Nanobody design against a Sphingomonas DUF4019 protein

This site asks a binder to handle different kinds of chemistry side by side. Its strands present backbone groups that need well-aligned hydrogen-bond partners, while the neighboring helices mix nonpolar side chains with polar and charged ones. The target is the DUF4019 domain-containing protein of Sphingomonas sp. Leaf339, possibly just one domain of it, and the binder is a 118-residue nanobody. All structures and binding effects described here are computed, and none has been measured.

Target sequence: MTVRYEVMSLAGVAALLIAGPAAAEPGQYAGALKKMLSETAAGNCPADLMGDRLLAACKEQLPRMRTALVAEGPIKTMTFATAVGQGEERIETYDVTFTKGTTAKWQIGIFQNRKFQVTYSNG

Starting nanobody: QVQLQESGGGLVQAGGSLRLSCAASGTISDIFAMGWYRQAPGKEREFVATILRIGITNYADSVKGRFTISRDNAKNTVYLQMNSLKPEDTAVYYCAVWLTTIGSPAYWGQGTQVTVSS

The predicted pose of the binder on its target:
């Protein structure tokens, strides 16, 4: 499968890759992120959403994450901000506002074998 | 324990360039992600850029197109190439490390000053 024909100009190939609308449904992971944060605040790591490494990391960090998330209160809003990566390497960023008034960016992605491999915060 | 050593900060004229480095050392086997934050006087620390072990990058809108993050996994070192610098980029820049695929950064560097004069 060759992507180059002369053609064109070289810029045309890059534009096609960026303009792939089938890959870009915004906000695909919002429900999963909401469930992960809510369950972690309640003291549970949702094994149906988390791949093996993420699940193990969640269980190891659970007391600290629960304490931090409970201090923020329930999620007030969750808004899709951007996505990076393609296919199974896609990571979505959400602006999450909590009832105590703080907002933090959370990332969720690398969806493989029907489970997420990463869920982290930039703060 | 992980130690982070930043370098490369300094004084530069607007429009200039700087390259920051941050080397992680200590008891580390696998760093999930590395990144940069900055804090200007009187302001909250803000996100600048991250790069995951697998090479996926993310940038704050204010630096997209001007800054490039990269990492050398063999050296556990992250770099920030800062081009087209503006006075508003003046801040202390902090290196941050995520050891696991969940949660917030586990370790922070001491910071390096970047000052952009007009």
């Amino acid at each position: 499968m060759t992507v180059r024909y002369e053609v064109m100009s070289l810029a045309g190939v890059a534009a096609l890759l960026i303009a792939g609308p089938a890959a870009a449904e915004p906000g695909q992971y919002a429900g999963a992120l909401k469930k992960m944060l809510s369950e972690t605040a309640a003291g549970n790591c949702p094994a149906d959403l988390m791949g093996d490494r993420l699940l193990a990391a969640c269980k190891e960090q659970l007391p600290r994450m629960r304490t931090a998330l409970v201090a923020e209160g329930p999620i007030k809003t969750m808004t899709f901000a951007t996505a990076v990566g393609q296919g199974e390497e896609r990571i979505e960023t959400y602006d999450v506002t909590f009832t105590k008034g703080t907002t933090a960016k959370w990332q969720i992605g690398i969806f493989q074998n029907r489970k997420f491999q990463v869920t982290y915060s930039n703060g | 324990q992980v130690q982070l050593q930043e370098s490369g900060g300094g004084l530069v004229q607007a429009g200039g360039s700087l390259r920051l480095s941050c080397a992680a050392s200590g008891t580390i086997s696998d760093i999930f992600a590395m990144g940069w934050y900055r804090q200007a006087p009187g302001k909250e620390r803000e996100f600048v850029a991250t790069i995951l072990r697998i090479g996926i990058t993310n940038y704050a809108d204010s630096v997209k197109g001007r800054f490039t993050i990269s990492r050398d996994n063999a050296k556990n070192t992250v770099y920030l190439q800062m081009n087209s610098l503006k006075p508003e980029d003046t801040a202390v820049y902090y290196c941050a490390v995520w050891l696991t695929t969940i949660g917030s950064p586990a370790y922070w560097g001491q910071g390096t000053q970047v000052t952009v004069s007009s």

Numbering runs sequentially along each chain and follows no antibody scheme. In the starting model, the nanobody's CDR3 loop pairs with the target backbone at T119 and S121 and reaches the helices, while CDR1, CDR2 and the framework lie against the strands. Each trial makes one swap in the parent sequence, meaning the best nanobody so far, and is compared with it.

1. G103Q adds a side chain to a CDR3 glycine whose backbone hydrogen-bonds to that of target T119 and S121. The swap is predicted to impair binding, and the parent sequence stays. The variant has no reliable placement on the target, so its contacts cannot be read. Close backbone pairing may leave little room for a side chain here.

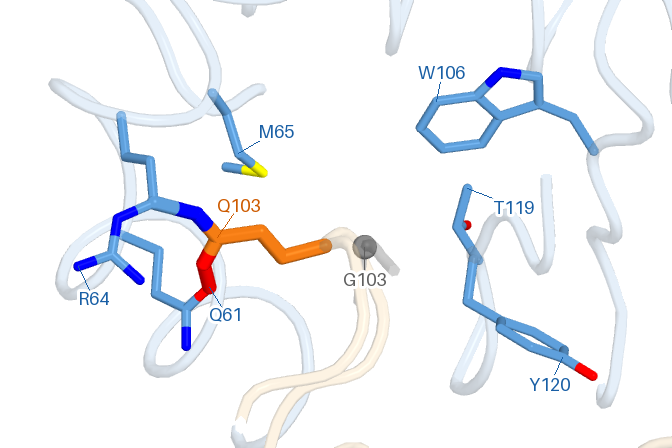
G103Q near target Q61, M65, W106, T119 and Y120, with the old side chain gray, the new one orange and target residues blue in the close-ups. Dashes in these pictures mark polar contacts in a single prediction; the description keeps to bonds found in a majority of the models.

2. L52G removes a CDR2 side chain that only grazes target I91, I110 and Y120. Computed binding goes down, and the swap is dropped. The model settles on no clear arrangement of the complex. Despite its light contact, leucine may supply useful nonpolar bulk or support the loop.

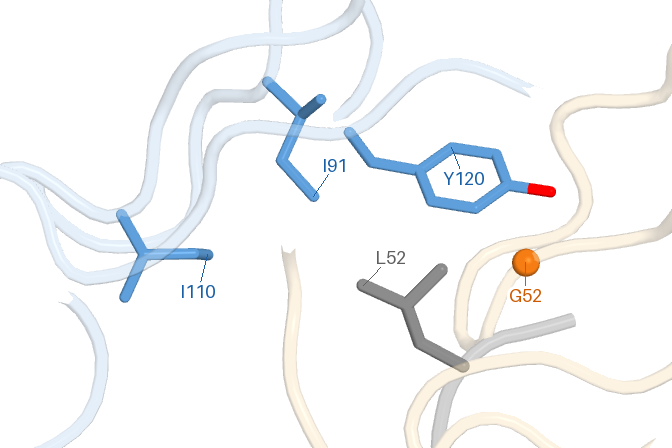
L52G beside target I91, I110 and Y120.

3. F32Y puts a hydroxyl on the CDR1 ring that rests against target V118 and Y120. The change is computed to be unfavorable, so phenylalanine remains. With the docking uncertain, one can only suggest that this patch suits the exact shape and nonpolar edge of the original ring.

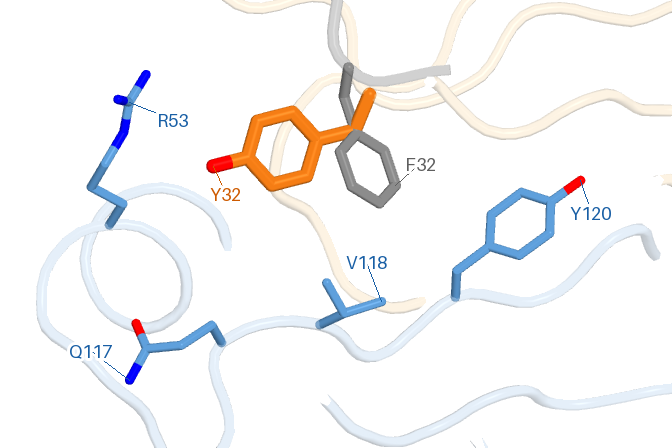
F32Y with target R53, Q117, V118 and Y120.

4. I56M replaces a branched CDR2 residue that lies against target V84, E89 and I91. By the model, the variant is less likely to bind, and it is set aside. No dependable pose emerges. Methionine is also nonpolar, but its longer, more flexible chain may fit this strand surface less snugly.

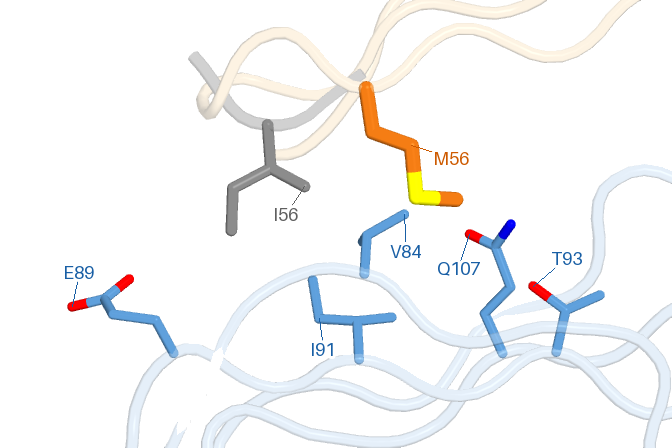
I56M among target V84, E89, I91 and T93.

5. N58K places a positive charge at a CDR2 position in faint contact with target V84, T93, Q107 and N122. The modelled interface deteriorates, leaving the parent sequence unchanged. Where the lysine would sit is unresolved. These neighbors are all uncharged, so none could offer a salt bridge to offset partly burying its charge.

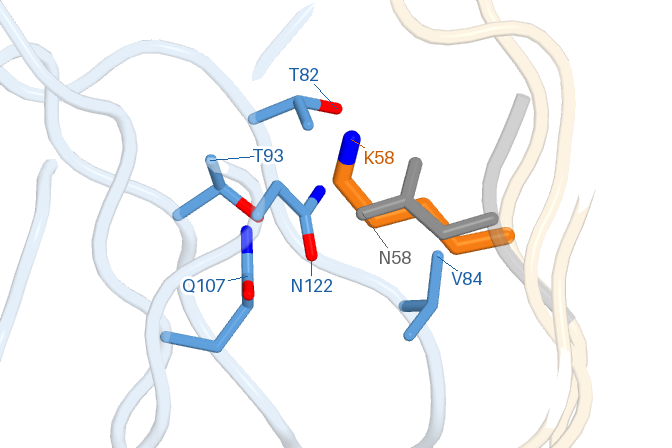
N58K near target V84, T93, Q107 and N122.

6. L52V shortens the leucine that brushes target I91, I110 and Y120 while keeping it nonpolar. Predicted binding falls, and leucine is retained. Again the model cannot position the nanobody with confidence. Taken with the glycine variant, this suggests that leucine's reach or shape matters, and that nonpolar character alone is not enough.

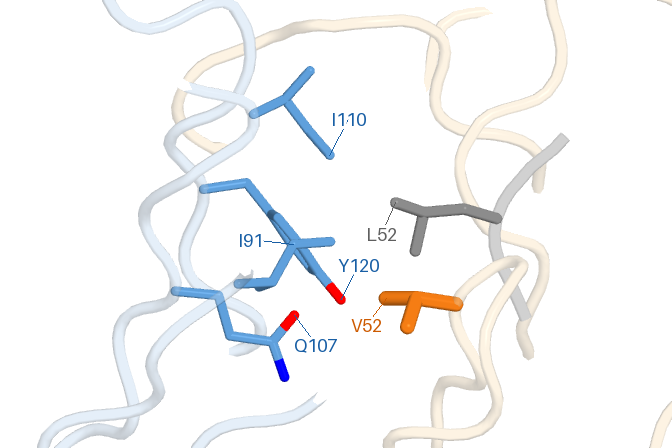
L52V with target I91, Q107, I110 and Y120.

7. I102V trims a methyl group from the CDR3 residue nestled against L54, A57, C58, Q61 and M65 on the target's helices. This is computed to be unfavorable and is not kept. The resulting complex is too uncertain to inspect, but a smaller side chain probably leaves this largely nonpolar pocket underfilled.

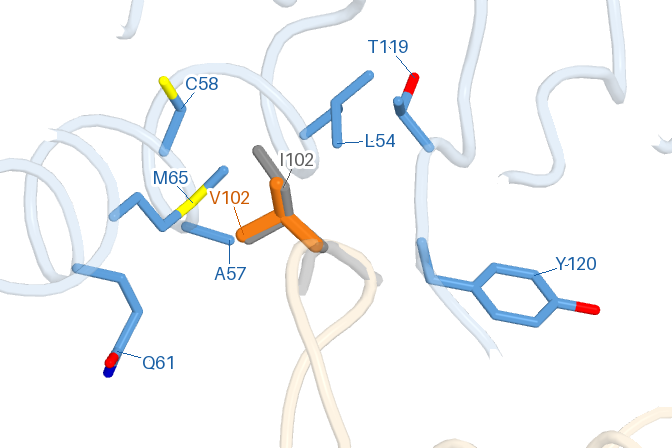
I102V among target L54, A57, C58, Q61 and M65.

8. W98H changes a CDR3 tryptophan that lies on target Y120 and hydrogen-bonds to the backbone of target S121. Computed binding drops, so tryptophan stays. The model offers no trustworthy geometry for the variant. Histidine can also donate a hydrogen bond, but its smaller ring may be unable to reach the backbone and cover the tyrosine at once.

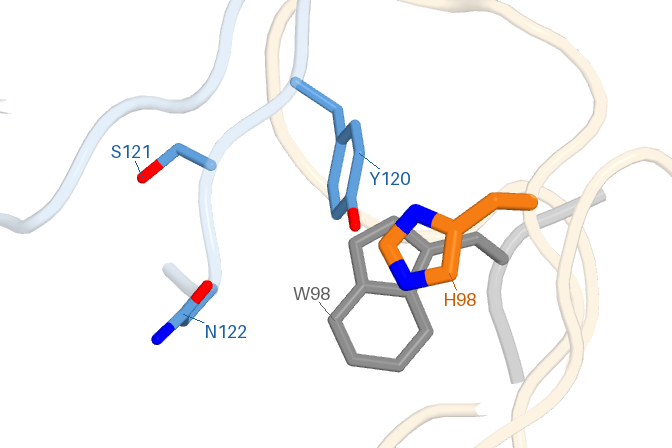
W98H beside target Y120, S121 and N122.

9. S104D introduces a negative charge at a CDR3 serine in marginal contact with target S121. The swap is predicted to impair binding and is discarded. Although target R64 is nearby, there is no credible pose to show a salt bridge, and the serine's sparse contacts do not explain the result.

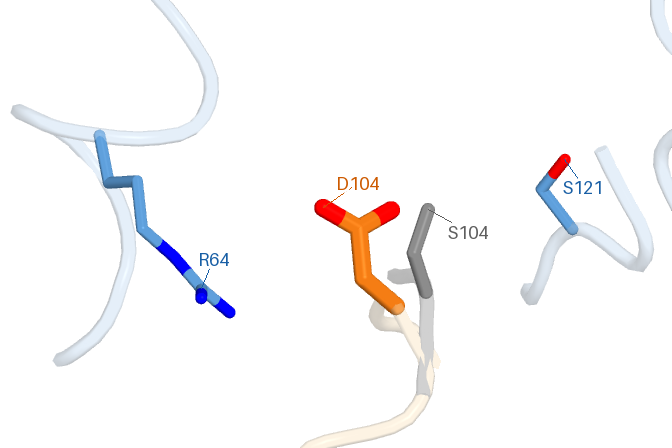
S104D laid onto the parent's pose, with target R64 and S121.

10. G103N tries a shorter amide at the glycine paired with the backbone of target T119 and S121. The modelled interface deteriorates, and glycine is kept. As with glutamine, the binding arrangement is left undefined. Shortening the side chain evidently does not help, which fits either tight space or a backbone conformation best adopted by glycine.

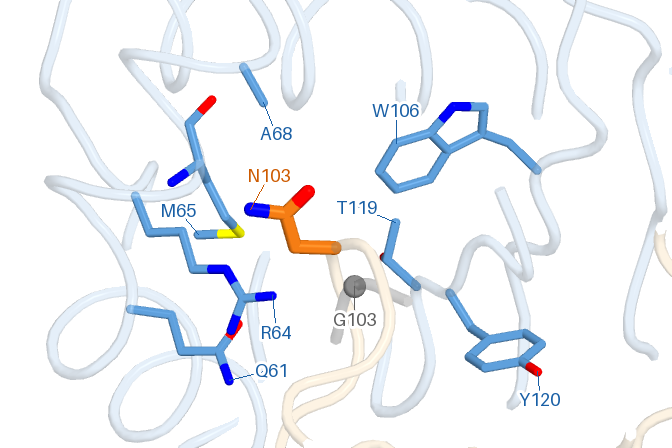
G103N near target Q61, M65, W106, T119 and Y120.

11. I102F puts an aromatic ring in place of the isoleucine that contacts target L54, A57, C58, Q61 and M65. Computed binding goes up sharply, and this variant becomes the parent sequence. The ring no longer packs against Q61 but keeps the other neighbors and adds target T40, M50 and T119. Nanobody S104 also gains a hydrogen bond to target R64. Together with the valine result, this suggests a pocket with more nonpolar space than isoleucine can fill.

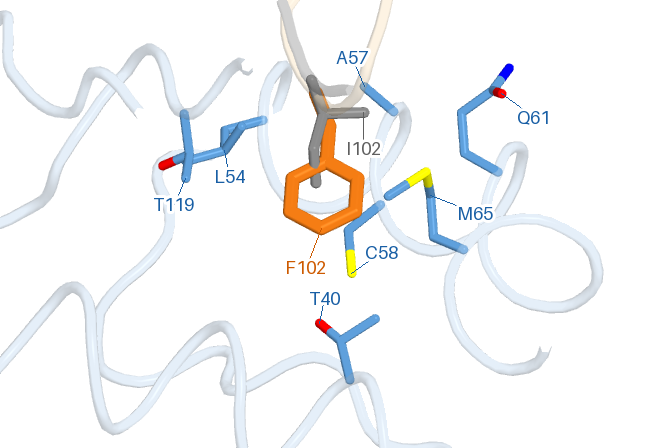
I102F among target T40, L54, A57, C58, M65 and T119.

12. N58Q lengthens an asparagine that, in the current parent, only skims target V84 and T93. The modelled interface improves, and the swap is carried forward with I102F. Glutamine hydrogen-bonds to target T93 and Y120 and lies against Q107, while the backbone of nanobody P105 picks up a hydrogen bond to target R64. The extra methylene probably brings the amide within reach of these hydroxyl-bearing residues, without the charge that lysine carries.

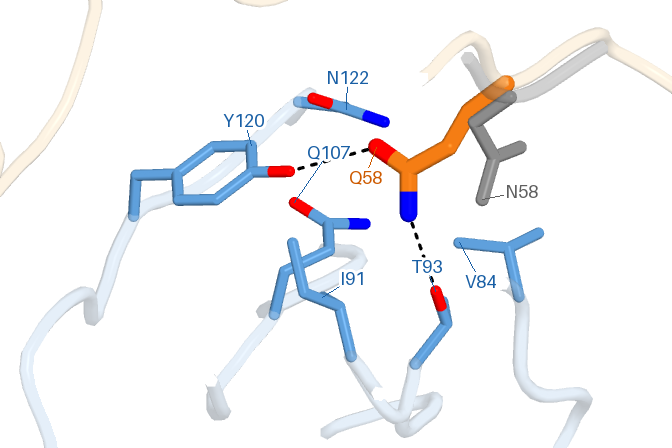
N58Q with target V84, T93, Q107 and Y120.

13. F32L exchanges the ring on target V118 and Y120 for an aliphatic side chain. The variant is much less likely to bind, by the model, and is not adopted. Leucine holds on to Y120 but loses V118. Elsewhere, nanobody S104 and P105 lose their hydrogen bonds to target R64, and a new salt bridge between nanobody D30 and target R53 does not rescue the design. With tyrosine also disfavored, the position seems to need a broad, wholly nonpolar ring.

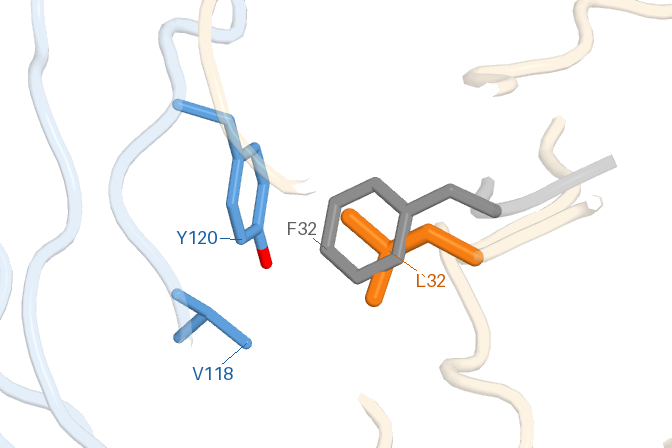
F32L beside target V118 and Y120.

14. L52Q puts an amide in place of the leucine, which now rests against target Y120. The change is computed to be strongly unfavorable, and the parent sequence stands. Glutamine trades that packing for a hydrogen bond to Y120. Such a bond may not repay the cost of stripping water from the amide, and all the variants tried here point to a need for nonpolar bulk of leucine's reach.

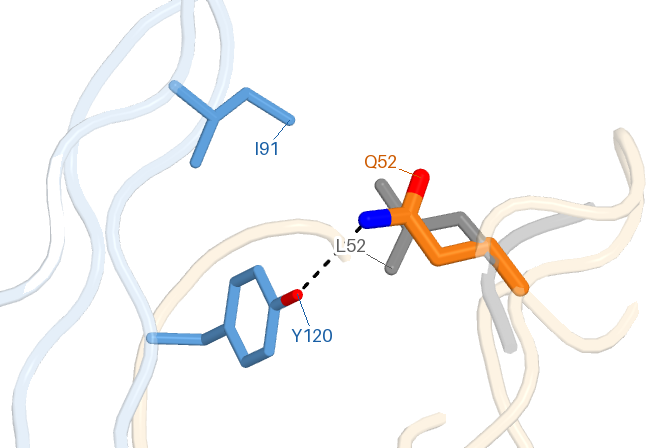
L52Q with target I91 and Y120.

15. T101P places a proline at the CDR3 threonine that touches target V118 and pairs with the backbone of target T119. The swap is predicted to improve binding and joins I102F+N58Q in the parent sequence. Proline keeps those contacts and adds target L54 and A57, while nanobody T100 and the F102 backbone gain hydrogen bonds to target Q61. The ring probably adds nonpolar surface and stiffens the loop, and having no NH, it must pair through its carbonyl. The bonds from nanobody S104 and P105 to target R64 disappear, so they seem dispensable and are unlikely to explain the F32L result alone.

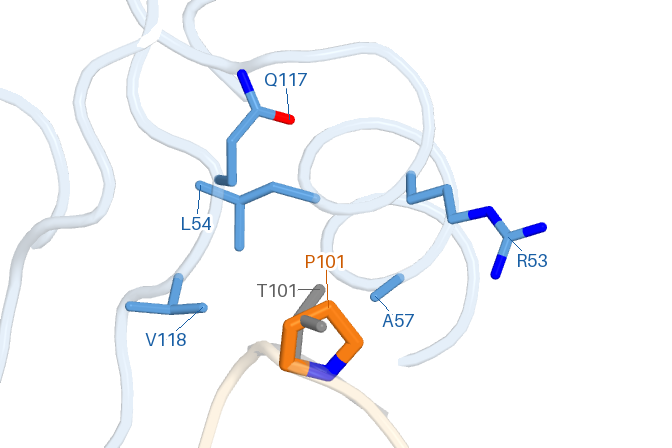
T101P among target R53, L54, A57 and V118.

16. G103A adds just a methyl group to the glycine bonded to the backbone of target T119 and S121. Computed binding goes down steeply, so glycine remains. Alanine keeps the S121 bond, but the T119 bond passes to nanobody F102. Nanobody T100 loses target A57 and Q61, and nanobody P101 loses target V118. Even a methyl appears to push the loop out of position, consistent with the glutamine and asparagine results.

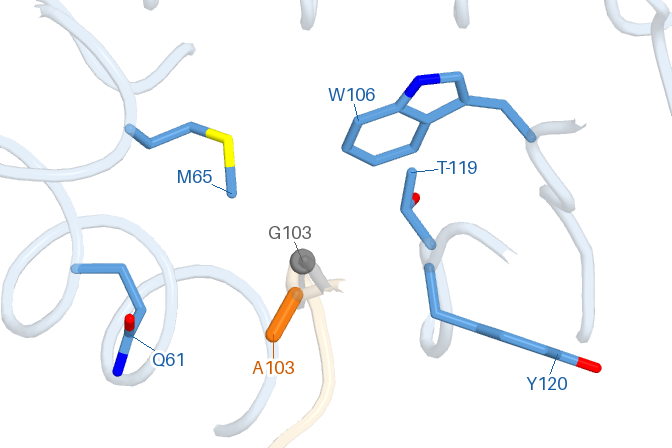
G103A near target Q61, M65, W106, T119 and Y120.

17. I28T makes a CDR1 residue more polar at a position with no lasting target contact. Computed binding is essentially unchanged, and the parent sequence is retained. Threonine also stays clear of the target, which probably explains the indifference.

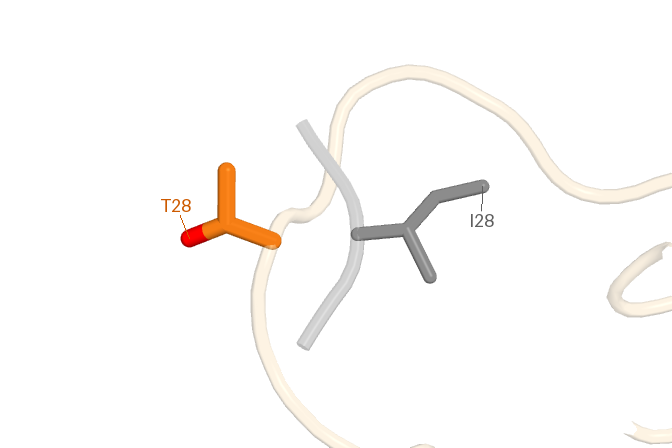
I28T, with no target residue close enough to be drawn.

The best design overall is N58Q+T101P+I102F. It is predicted to bind far better than the starting nanobody, and its interface is modelled with confidence.

Final nanobody: QVQLQESGGGLVQAGGSLRLSCAASGTISDIFAMGWYRQAPGKEREFVATILRIGITQYADSVKGRFTISRDNAKNTVYLQMNSLKPEDTAVYYCAVWLTPFGSPAYWGQGTQVTVSS

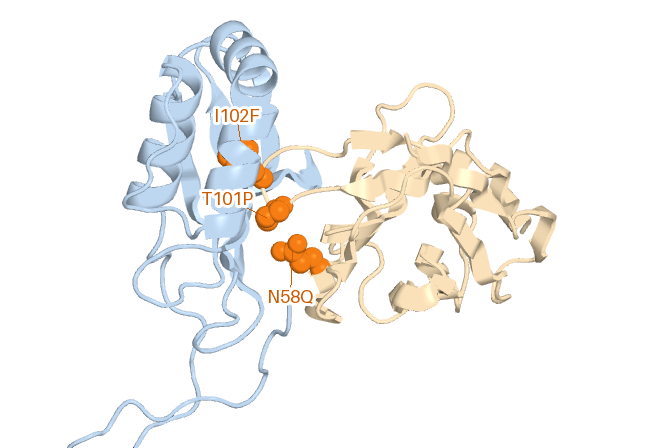
The whole final complex, with the target pale blue, the nanobody pale orange and side chains that differ from the start as orange spheres.

Against this target, the predictions favor a CDR3 that fills the helical pocket while pairing with the adjacent strand. That means phenylalanine at nanobody position 102 for the pocket around target M50, L54 and M65, proline at 101 against target L54, A57 and V118, and glycine at 103 along the backbone of target T119 and S121.

The other focus is target Y120, where the predictions favor phenylalanine at nanobody position 32, leucine at 52 and tryptophan at 98, with a neutral glutamine at 58 bonding to target T93 and Y120. Isoleucine at nanobody position 56 is preferred to methionine beside target I91. Framework residues Y37 and F47 contact target N122, and nanobody R53 sits near the like charge of target R53, but none of these is tested.

The changes to avoid, by the model, are adding a side chain at nanobody position 103, shrinking 32, 52, 98 or 102, adding polarity at 32 or 52, and placing lysine at 58 or aspartate at 104. A new hydrogen bond or salt bridge does not make up for lost nonpolar packing in these trials.